# Fitting a nanobody to a pentapeptide repeat protein

An aspartate sits in a surface loop of our target, a pentapeptide repeat-containing protein from flowering plants (Mesangiospermae). A nanobody is modelled against the patch around it, and each trial adds script-chosen mutations to the best design so far. Every structure and outcome here is computed, with no measurement behind it.

Target sequence: QGADLSDADLRNADFSLANVTKVNLTNANLEGALVTGNTSFKGSNIYGADFTDVPLRDDQRDYLCKIADGVNTTTGNATKETLFCK

Starting nanobody: QVQLVESGGGLVQAGGSLRLSCAASGSTGPFLTMGWYRQAPGKQREVVATSFIDGLTLYADSVKGRFTISRDNDKNTVDLQMNNLKPEDTADYYCRARLLAMRPNEPPYWGQGTQVTVSS

A model of the two together, with the target as the first chain:
């Protein structure tokens, strides 16, 4: 989508019909956001984003885990931990 | 409004097992997630296991192979079977649930916690 959603409170947002590519999600709180296997995060900045309770497929999770870094400034949760990264 | 009540905590020797149970009452679902978190003294609360409505289960690396989460959507319960317990599993364990149809920005529901102590 190309939006700047840094620091946004996106809890329970429905992205099932949206594309999340090239979006600034720095420190965004995505807790409980709904996505499908077709939802793409390619090109997005997820530094400090909180993915708690987001239903991600293994391929989506693997992609996000490769670029995950930081700790959410509001929730205190590390992005890697919210994604169940290794 | 959802109320979560945990049970099954206690004192156990290292290598032992415990089964935690959490029952939801009030607004009765459907739940997007039901799961377990824990908090050891002086530590941040951390995720242990999460069960999604579609059957996906995820585990923290520290408990993989030892803990098993299961849920019963008819009873709105989620259980955590904890095997081969270690002293580092000592913590307050909290049930957490999120309704499928939650309002934007609405926080998840938490239980009051159940204490698990693993002695060496």
């Amino acid at each position: 989508q190309g939006a700047d959603l840094s620091d946004a409170d996106l809890r329970n947002a429905d992205f099932s019909l949206a594309n999340v590519t090239k979006v600034n999600l720095t420190n965004a709180n995505l807790e409980g956001a709904l996505v499908t296997g077709n939802t793409s995060f390619k090109g997005s900045n997820i530094y400090g984003a909180d993915f708690t309770d987001v239903p991600l497929r293994d391929d989506q999770r693997d992609y996000l885990c490769k670029i995950a870094d930081g700790v959410n400034t509001t929730t205190g949760n590390a992005t890697k931990e919210t994604l169940f990264c290794k | 409004q959802v109320q979560l009540v945990e049970s099954g905590g206690g004192l156990v020797q290292a290598g032992g097992s415990l089964r935690l149970s959490c029952a939801a009452s009030g607004s009765t679902g459907p739940f997007l997630t039901m799961g377990w978190y824990r908090q050891a003294p002086g530590k941040q609360r951390e995720v242990v296991a999460t069960s999604f409505i579609d059957g996906l289960t995820l585990y923290a690396d520290s408990v993989k192979g030892r803990f098993t989460i299961s849920r019963d959507n008819d009873k709105n319960t989620v259980d955590l079977q904890m095997n081969n317990l270690k002293p580092e599993d000592t913590a307050d364990y909290y049930c957490r649930a999120r309704l499928l149809a939650m309002r934007p920005n609405e926080p998840p529901y938490w239980g009051q916690g159940t204490q698990v102590t693993v002695s060496s």

Numbering runs sequentially along each chain, not by an antibody scheme. All mutations are in the binder, whose binding loops are CDR1, CDR2 and CDR3.

## 1. Positions 50 and 52

In CDR2, Thr50 grazes the target's Asp53 and Phe84, while Phe52 rests on its Asp53, Val54 and Pro55. What happens with glycine in place of Thr50 and tyrosine in place of Phe52?

Predicted binding deteriorates sharply, and no reliable bound arrangement emerges. Glycine may loosen the backbone, or tyrosine's hydroxyl may fit poorly.

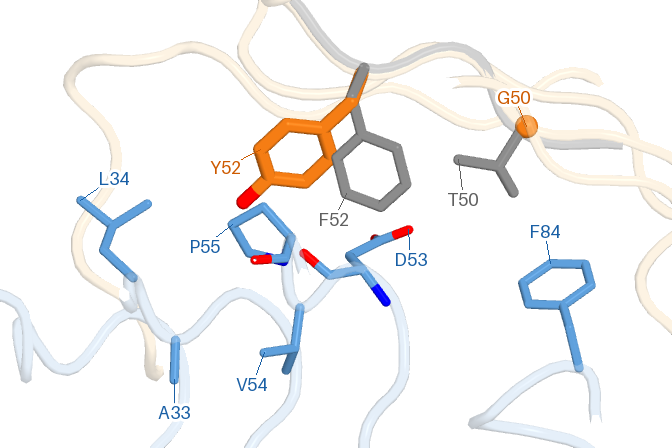
Gly50 and Tyr52 overlaid on the earlier pose near target Asp53, Pro55 and Phe84, with old side chains gray, new ones orange and target residues blue. In every panel, a dashed line is a polar contact in that particular model; the text counts only contacts that most of the models share.

## 2. Positions 96 and 98

CDR3's Arg96 and Arg98 both form salt bridges with target Glu31 and Asp53, and Arg98 also hydrogen-bonds to target Asn12. Do serine in place of Arg96 and isoleucine in place of Arg98 impair binding?

Yes, severely, by prediction. The binder finds no convincing placement, plausibly because neither replacement can pair with the target's negative charges.

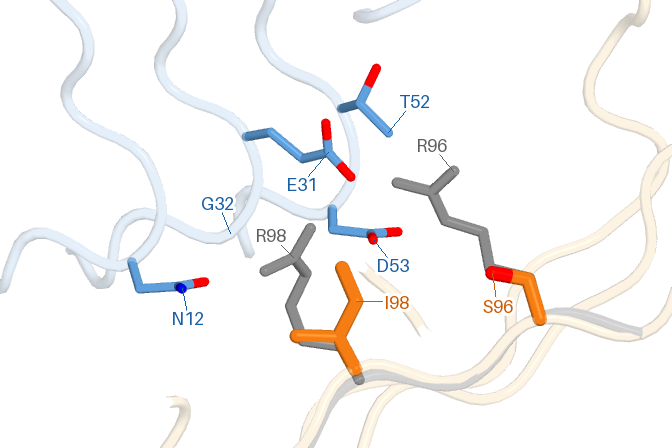
Ser96 and Ile98 overlaid on the earlier pose near target Glu31 and Asp53.

## 3. Positions 98 and 105

Further along CDR3 from the salt-bridging Arg98, Asn105 hydrogen-bonds to target Asp9 and Arg11. Would glutamine in place of Arg98 and valine in place of Asn105 strengthen, weaken or preserve binding?

Weaken it greatly, by this estimate, leaving no dependable complex. Glutamine lacks the charge and valine's side chain cannot hydrogen-bond, so either could contribute.

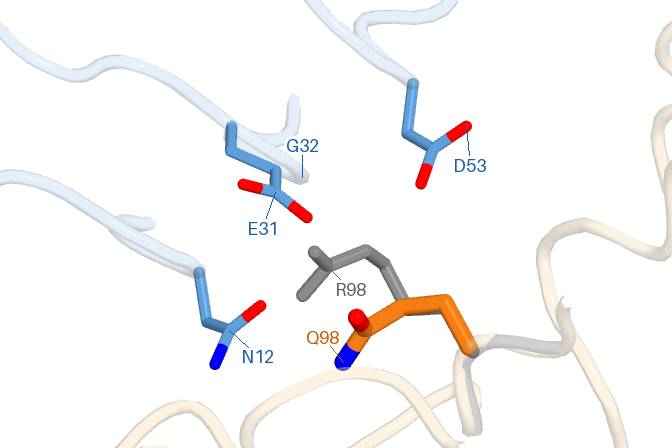
Gln98 overlaid on the earlier pose near target Asn12, Glu31 and Asp53.

## 4. Positions 59 and 98

CDR2's Tyr59 only brushes target Phe84, whereas Arg98 lies against the acidic pair. Could isoleucine in place of Tyr59 and tyrosine in place of Arg98 give a tighter hold?

No, the predicted hold is far looser, with no trustworthy placement. Since Tyr59 makes so little contact, the lost arginine is the likelier cause.

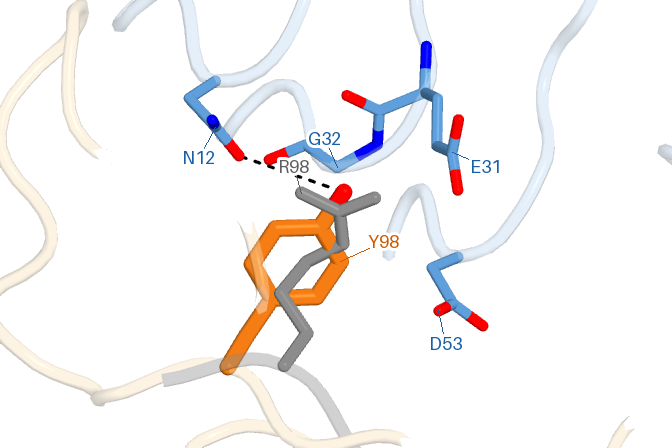
Tyrosine in place of Arg98, with target Asn12, Glu31 and Asp53.

## 5. Positions 33 and 98

CDR1's Thr33 touches target Asp53, as Arg98 does. True or false: serine in place of Thr33 and asparagine in place of Arg98 leave binding about equal?

False; computed binding is far worse, and the complex is too uncertain to read. Short, neutral asparagine probably cannot stand in for arginine. The starting design remains the best so far.

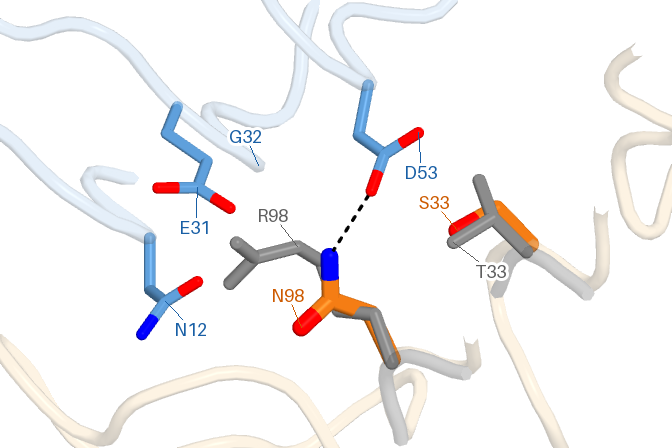
Ser33 and Asn98, with target Asn12, Glu31 and Asp53.

## 6. Positions 33 and 105

Thr33 sits against target Asp53, and Asn105 bonds to target Asp9 and Arg11. What happens with alanine in place of Thr33 and serine in place of Asn105?

Predicted binding improves, and both mutations carry forward. Ala33 still touches Asp53, while Ser105 keeps a hydrogen bond to Asp9 and a backbone bond with Arg11. Smaller side chains seem sufficient, though the contacts do not explain the gain.

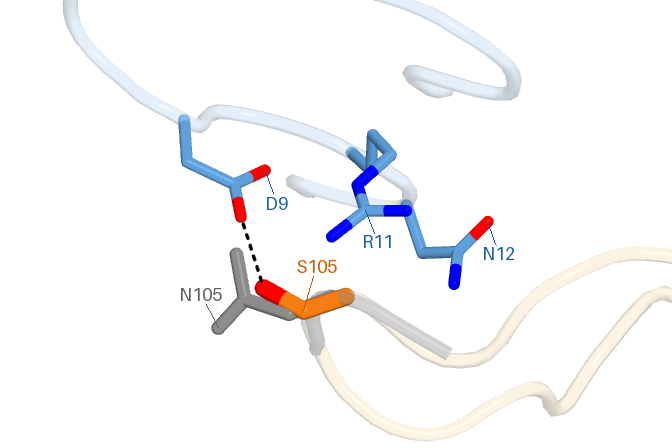
Serine in place of Asn105, with target Asp9, Arg11 and Asn12.

## 7. Positions 58 and 105

CDR2's Leu58 now leans on target Arg61 and Phe84, and Ser105 bonds to target Asp9 and Arg11. Do tyrosine in place of Leu58 and aspartate in place of Ser105 impair binding?

Yes, modelled binding suffers badly, with no credible docking. The rigid ring may fit poorly, or the new aspartate may repel Asp9 while the loop lies this close to it.

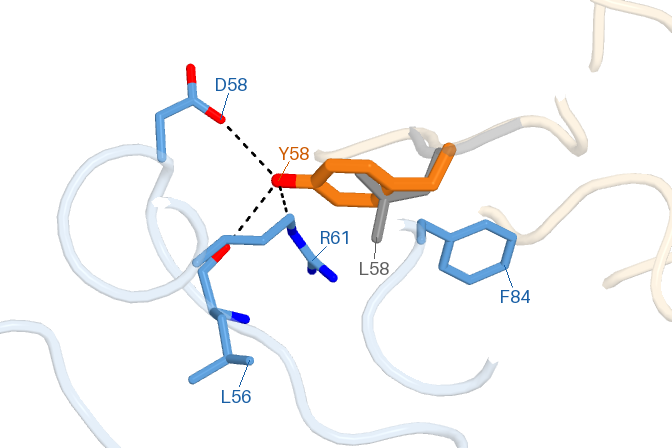
Tyrosine in place of Leu58, with target Asp58, Arg61 and Phe84.

## 8. Positions 58 and 102

Leu58 contacts target Arg61 and Phe84, and CDR3's Met102 contacts target Asn12. Would arginine in place of Leu58 and leucine in place of Met102 strengthen, weaken or preserve binding?

Strengthen it, the prediction says, so both are kept. Arg58 retains that packing and adds a salt bridge to target Asp58 and a hydrogen bond to the backbone of target Leu56. These plausibly outweigh the nearby positive charge of Arg61, although the mutation is not tested alone. Leu102 makes no steady contact, Ser105 loses its bonds, and Arg96 loses its bridge to target Glu31.

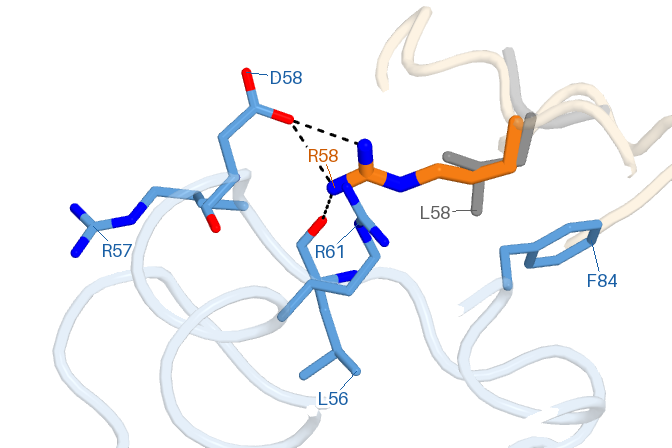
Arginine in place of Leu58, with target Leu56, Asp58, Arg61 and Phe84.

## 9. Positions 32 and 103

CDR1's Leu32 lies against target Gly32 and Pro55, and CDR3's Arg103 makes a backbone hydrogen bond to target Asn12. Could isoleucine in place of Leu32 and proline in place of Arg103 tighten the hold?

No, the expected hold stays similar, and neither is adopted. Ile32 meets target Leu34 and Pro55, and Pro103 keeps the backbone bond, suggesting that this arginine's side chain is dispensable.

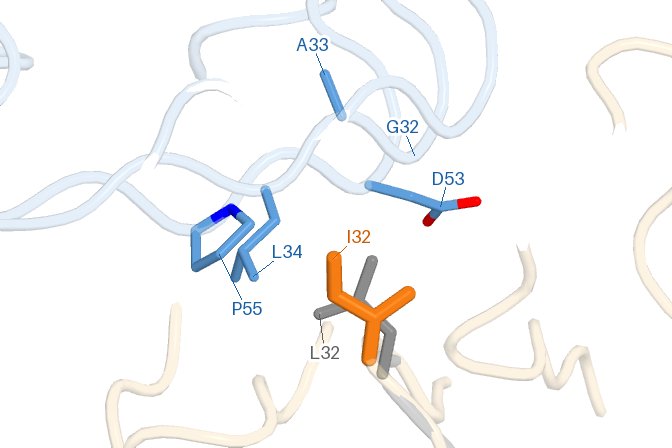
Isoleucine in place of Leu32, with target Gly32, Leu34 and Pro55.

## 10. Positions 56 and 103

The binder's Leu56, in CDR2, touches the target's Pro55 and Leu56, while Arg103 bonds through its backbone to target Asn12. True or false: isoleucine in place of Leu56 and serine in place of Arg103 leave binding about equal?

False; the variant is predicted to bind better and becomes the best design so far. Ser103 keeps the bond, and Ile56 only skims target Leu56 and Arg57. These contacts offer no clear explanation.

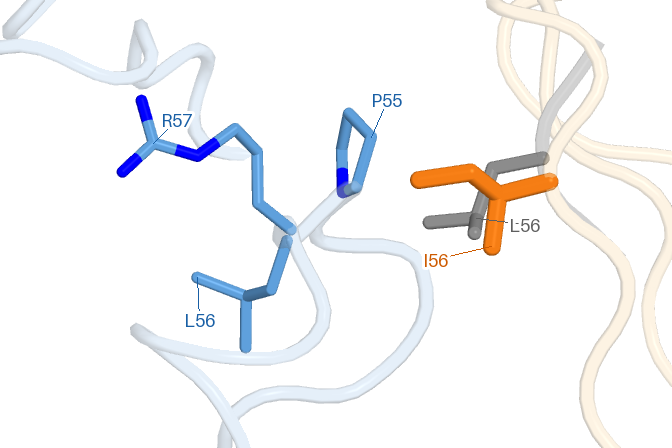
Isoleucine in place of binder Leu56, with target Pro55, Leu56 and Arg57.

## 11. Positions 52 and 105

Phe52 covers target Asp53, Val54 and Pro55, while Ser105 now hardly reaches target Asn12. What happens with leucine in place of Phe52 and glycine in place of Ser105?

Predicted binding stays level, so the design is unchanged. Leu52 keeps Asp53 and Pro55, and Gly105 makes backbone bonds with target Arg11. Gains, including extra packing on Pro55, may offset lost contacts with target Val54 and Glu81.

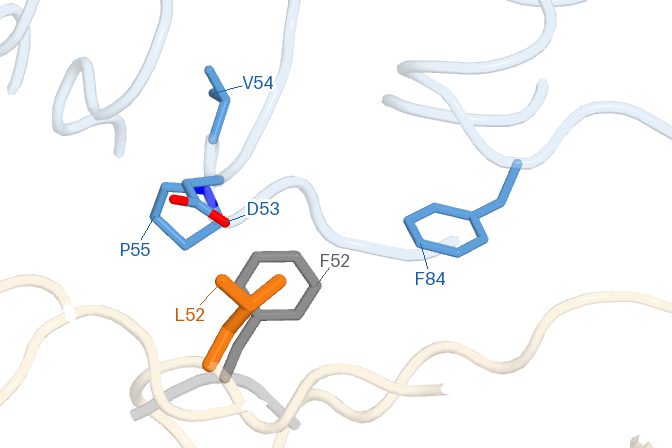
Leucine in place of Phe52, with target Asp53, Val54 and Pro55.

## 12. Positions 50 and 103

Thr50 now rests on target Phe84, and Ser103 bonds to target Asn12. Do serine in place of Thr50 and asparagine in place of Ser103 impair binding?

No, computed binding is left intact, though neither is carried forward. Both contacts persist, apparently needing neither threonine's methyl group nor a particular side chain at 103.

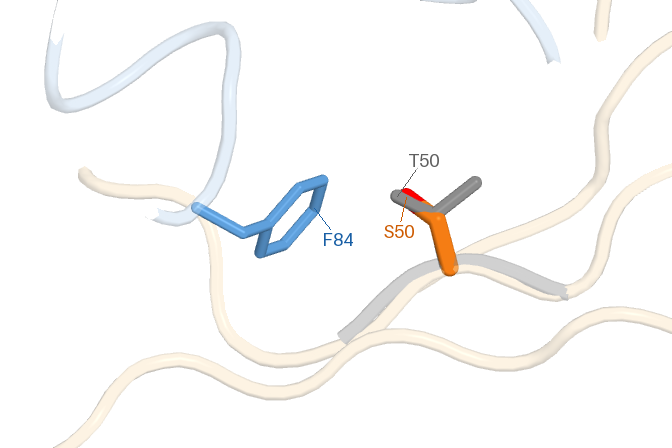
Serine in place of Thr50, with target Phe84.

## 13. Positions 32 and 105

Leu32 contacts target Gly32 and Pro55, and Ser105 grazes target Asn12. Would threonine in place of Leu32 and glycine in place of Ser105 strengthen, weaken or preserve binding?

Weaken it, by this estimate. Gly105 again bonds with target Arg11, but Thr32 merely brushes target Leu34. Since Gly105 is tolerated in trial 11, lost hydrophobic packing at 32 is the likelier cause.

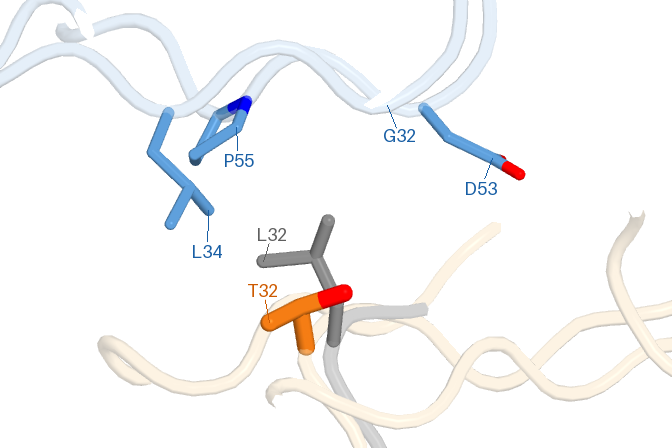
Threonine in place of Leu32, with target Gly32, Leu34 and Pro55.

## 14. Positions 32 and 106

Leu32 sits on target Gly32 and Pro55, while CDR3's Glu106 makes a backbone hydrogen bond to target Asn12. Could phenylalanine in place of Leu32 and lysine in place of Glu106 tighten the hold?

No, the modelled hold is looser. Phe32 reaches target Leu34 and Pro55, but Lys106 loses the bond, and some packing on target Glu81 and Phe84 disappears. Either the larger ring or the reversed charge may shift the binder.

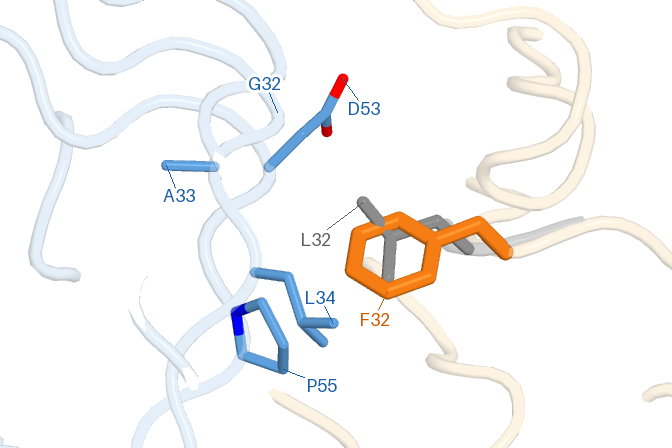
Phenylalanine in place of Leu32, with target Gly32, Leu34 and Pro55.

## 15. Positions 102 and 105

Leu102 has no stable target contact, and Ser105 scarcely meets target Asn12. True or false: methionine in place of Leu102 and aspartate in place of Ser105 leave binding about equal?

True, as predicted here, and neither is kept. Met102 skims target Asp14, and Asp105 has no steady partner. Unlike in trial 7, position 105 has already lost its bond to target Asp9, which may make a negative charge easier to accept.

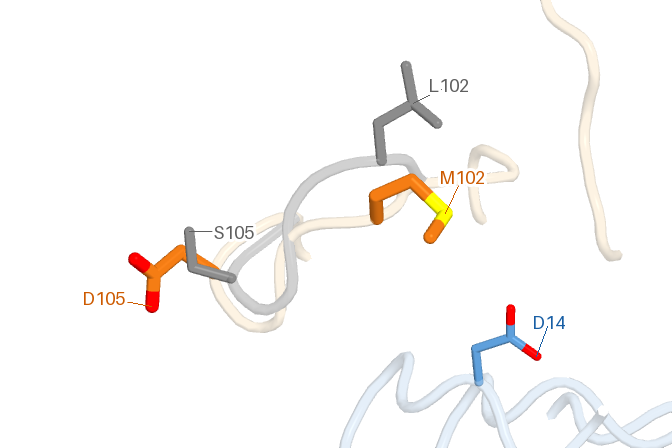
Met102 and Asp105, with target Asp14.

## 16. Positions 56 and 98

Ile56 lightly touches target Leu56 and Arg57, and Arg98 still bridges target Glu31 and Asp53. What happens with valine in place of Ile56 and tyrosine in place of Arg98?

Predicted binding falls steeply, with no reliable placement. Trimming a marginal contact seems less likely to be responsible than removing the salt bridges.

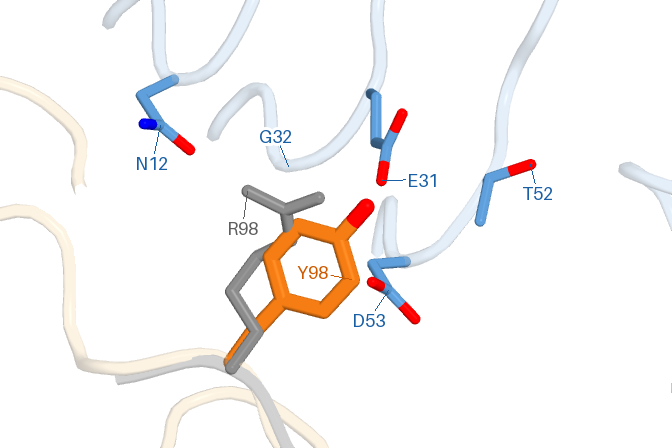
Tyr98 overlaid on the earlier pose near target Asn12, Glu31 and Asp53.

## 17. Positions 33 and 59

Ala33 nestles against target Asp53, and Tyr59 grazes target Phe84. Do isoleucine in place of Ala33 and tryptophan in place of Tyr59 impair binding?

Yes, heavily, according to the prediction. Both contacts survive, but the binder's Val47 loses target Glu81, and its Thr50 loses Phe84. Added bulk at either position may push the surfaces apart.

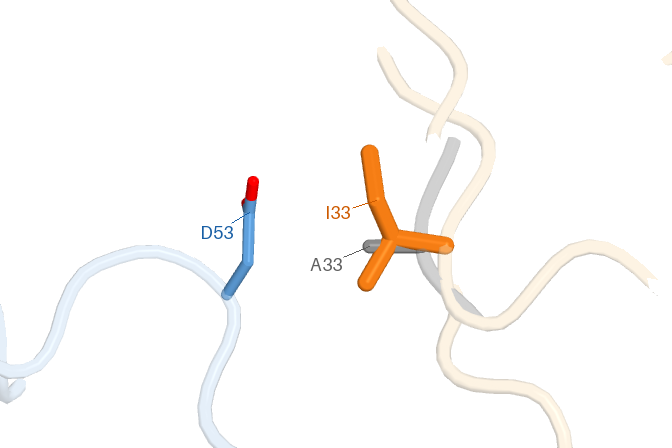
Isoleucine in place of Ala33, with target Asp53.

## What this target wants

The best design overall comes from trial 10 and carries Ala33, Ile56, Arg58, Leu102, Ser103 and Ser105. It is predicted to bind far better than the start, with moderate confidence in the modelled interface.

Final sequence: QVQLVESGGGLVQAGGSLRLSCAASGSTGPFLAMGWYRQAPGKQREVVATSFIDGITRYADSVKGRFTISRDNDKNTVDLQMNNLKPEDTADYYCRARLLALSPSEPPYWGQGTQVTVSS

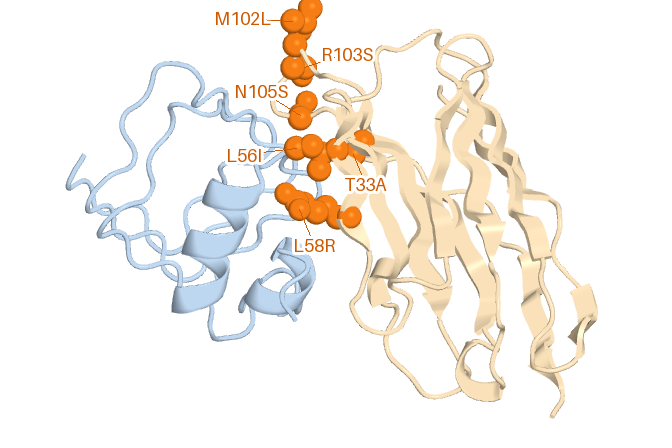
The final complex, with the target pale blue, the binder pale orange and side chains that differ from the start as orange spheres.

Above all, the predictions favor arginines at binder positions 96 and 98, both bridging target Glu31 and Asp53 in the final model. Every variant lacking Arg98 fares far worse, although each carries a second mutation. They also favor a design with arginine at 58, reaching target Asp58 while lying against Phe84.

Around these charges, the favored designs have leucine or isoleucine at 32 and phenylalanine or leucine at 52, covering target Pro55. They keep a small residue at 33, and threonine or serine at 50. CDR3 holds target Asn12 largely through its backbone, and positions 102, 103 and 105 accept several side chains.

The predictions argue most strongly against replacing Arg98. More tentatively, since the mutations come in pairs, they disfavor threonine or phenylalanine at 32, extra bulk at 33 and 59, glycine at 50 with tyrosine at 52, tyrosine at 58 and lysine at 106.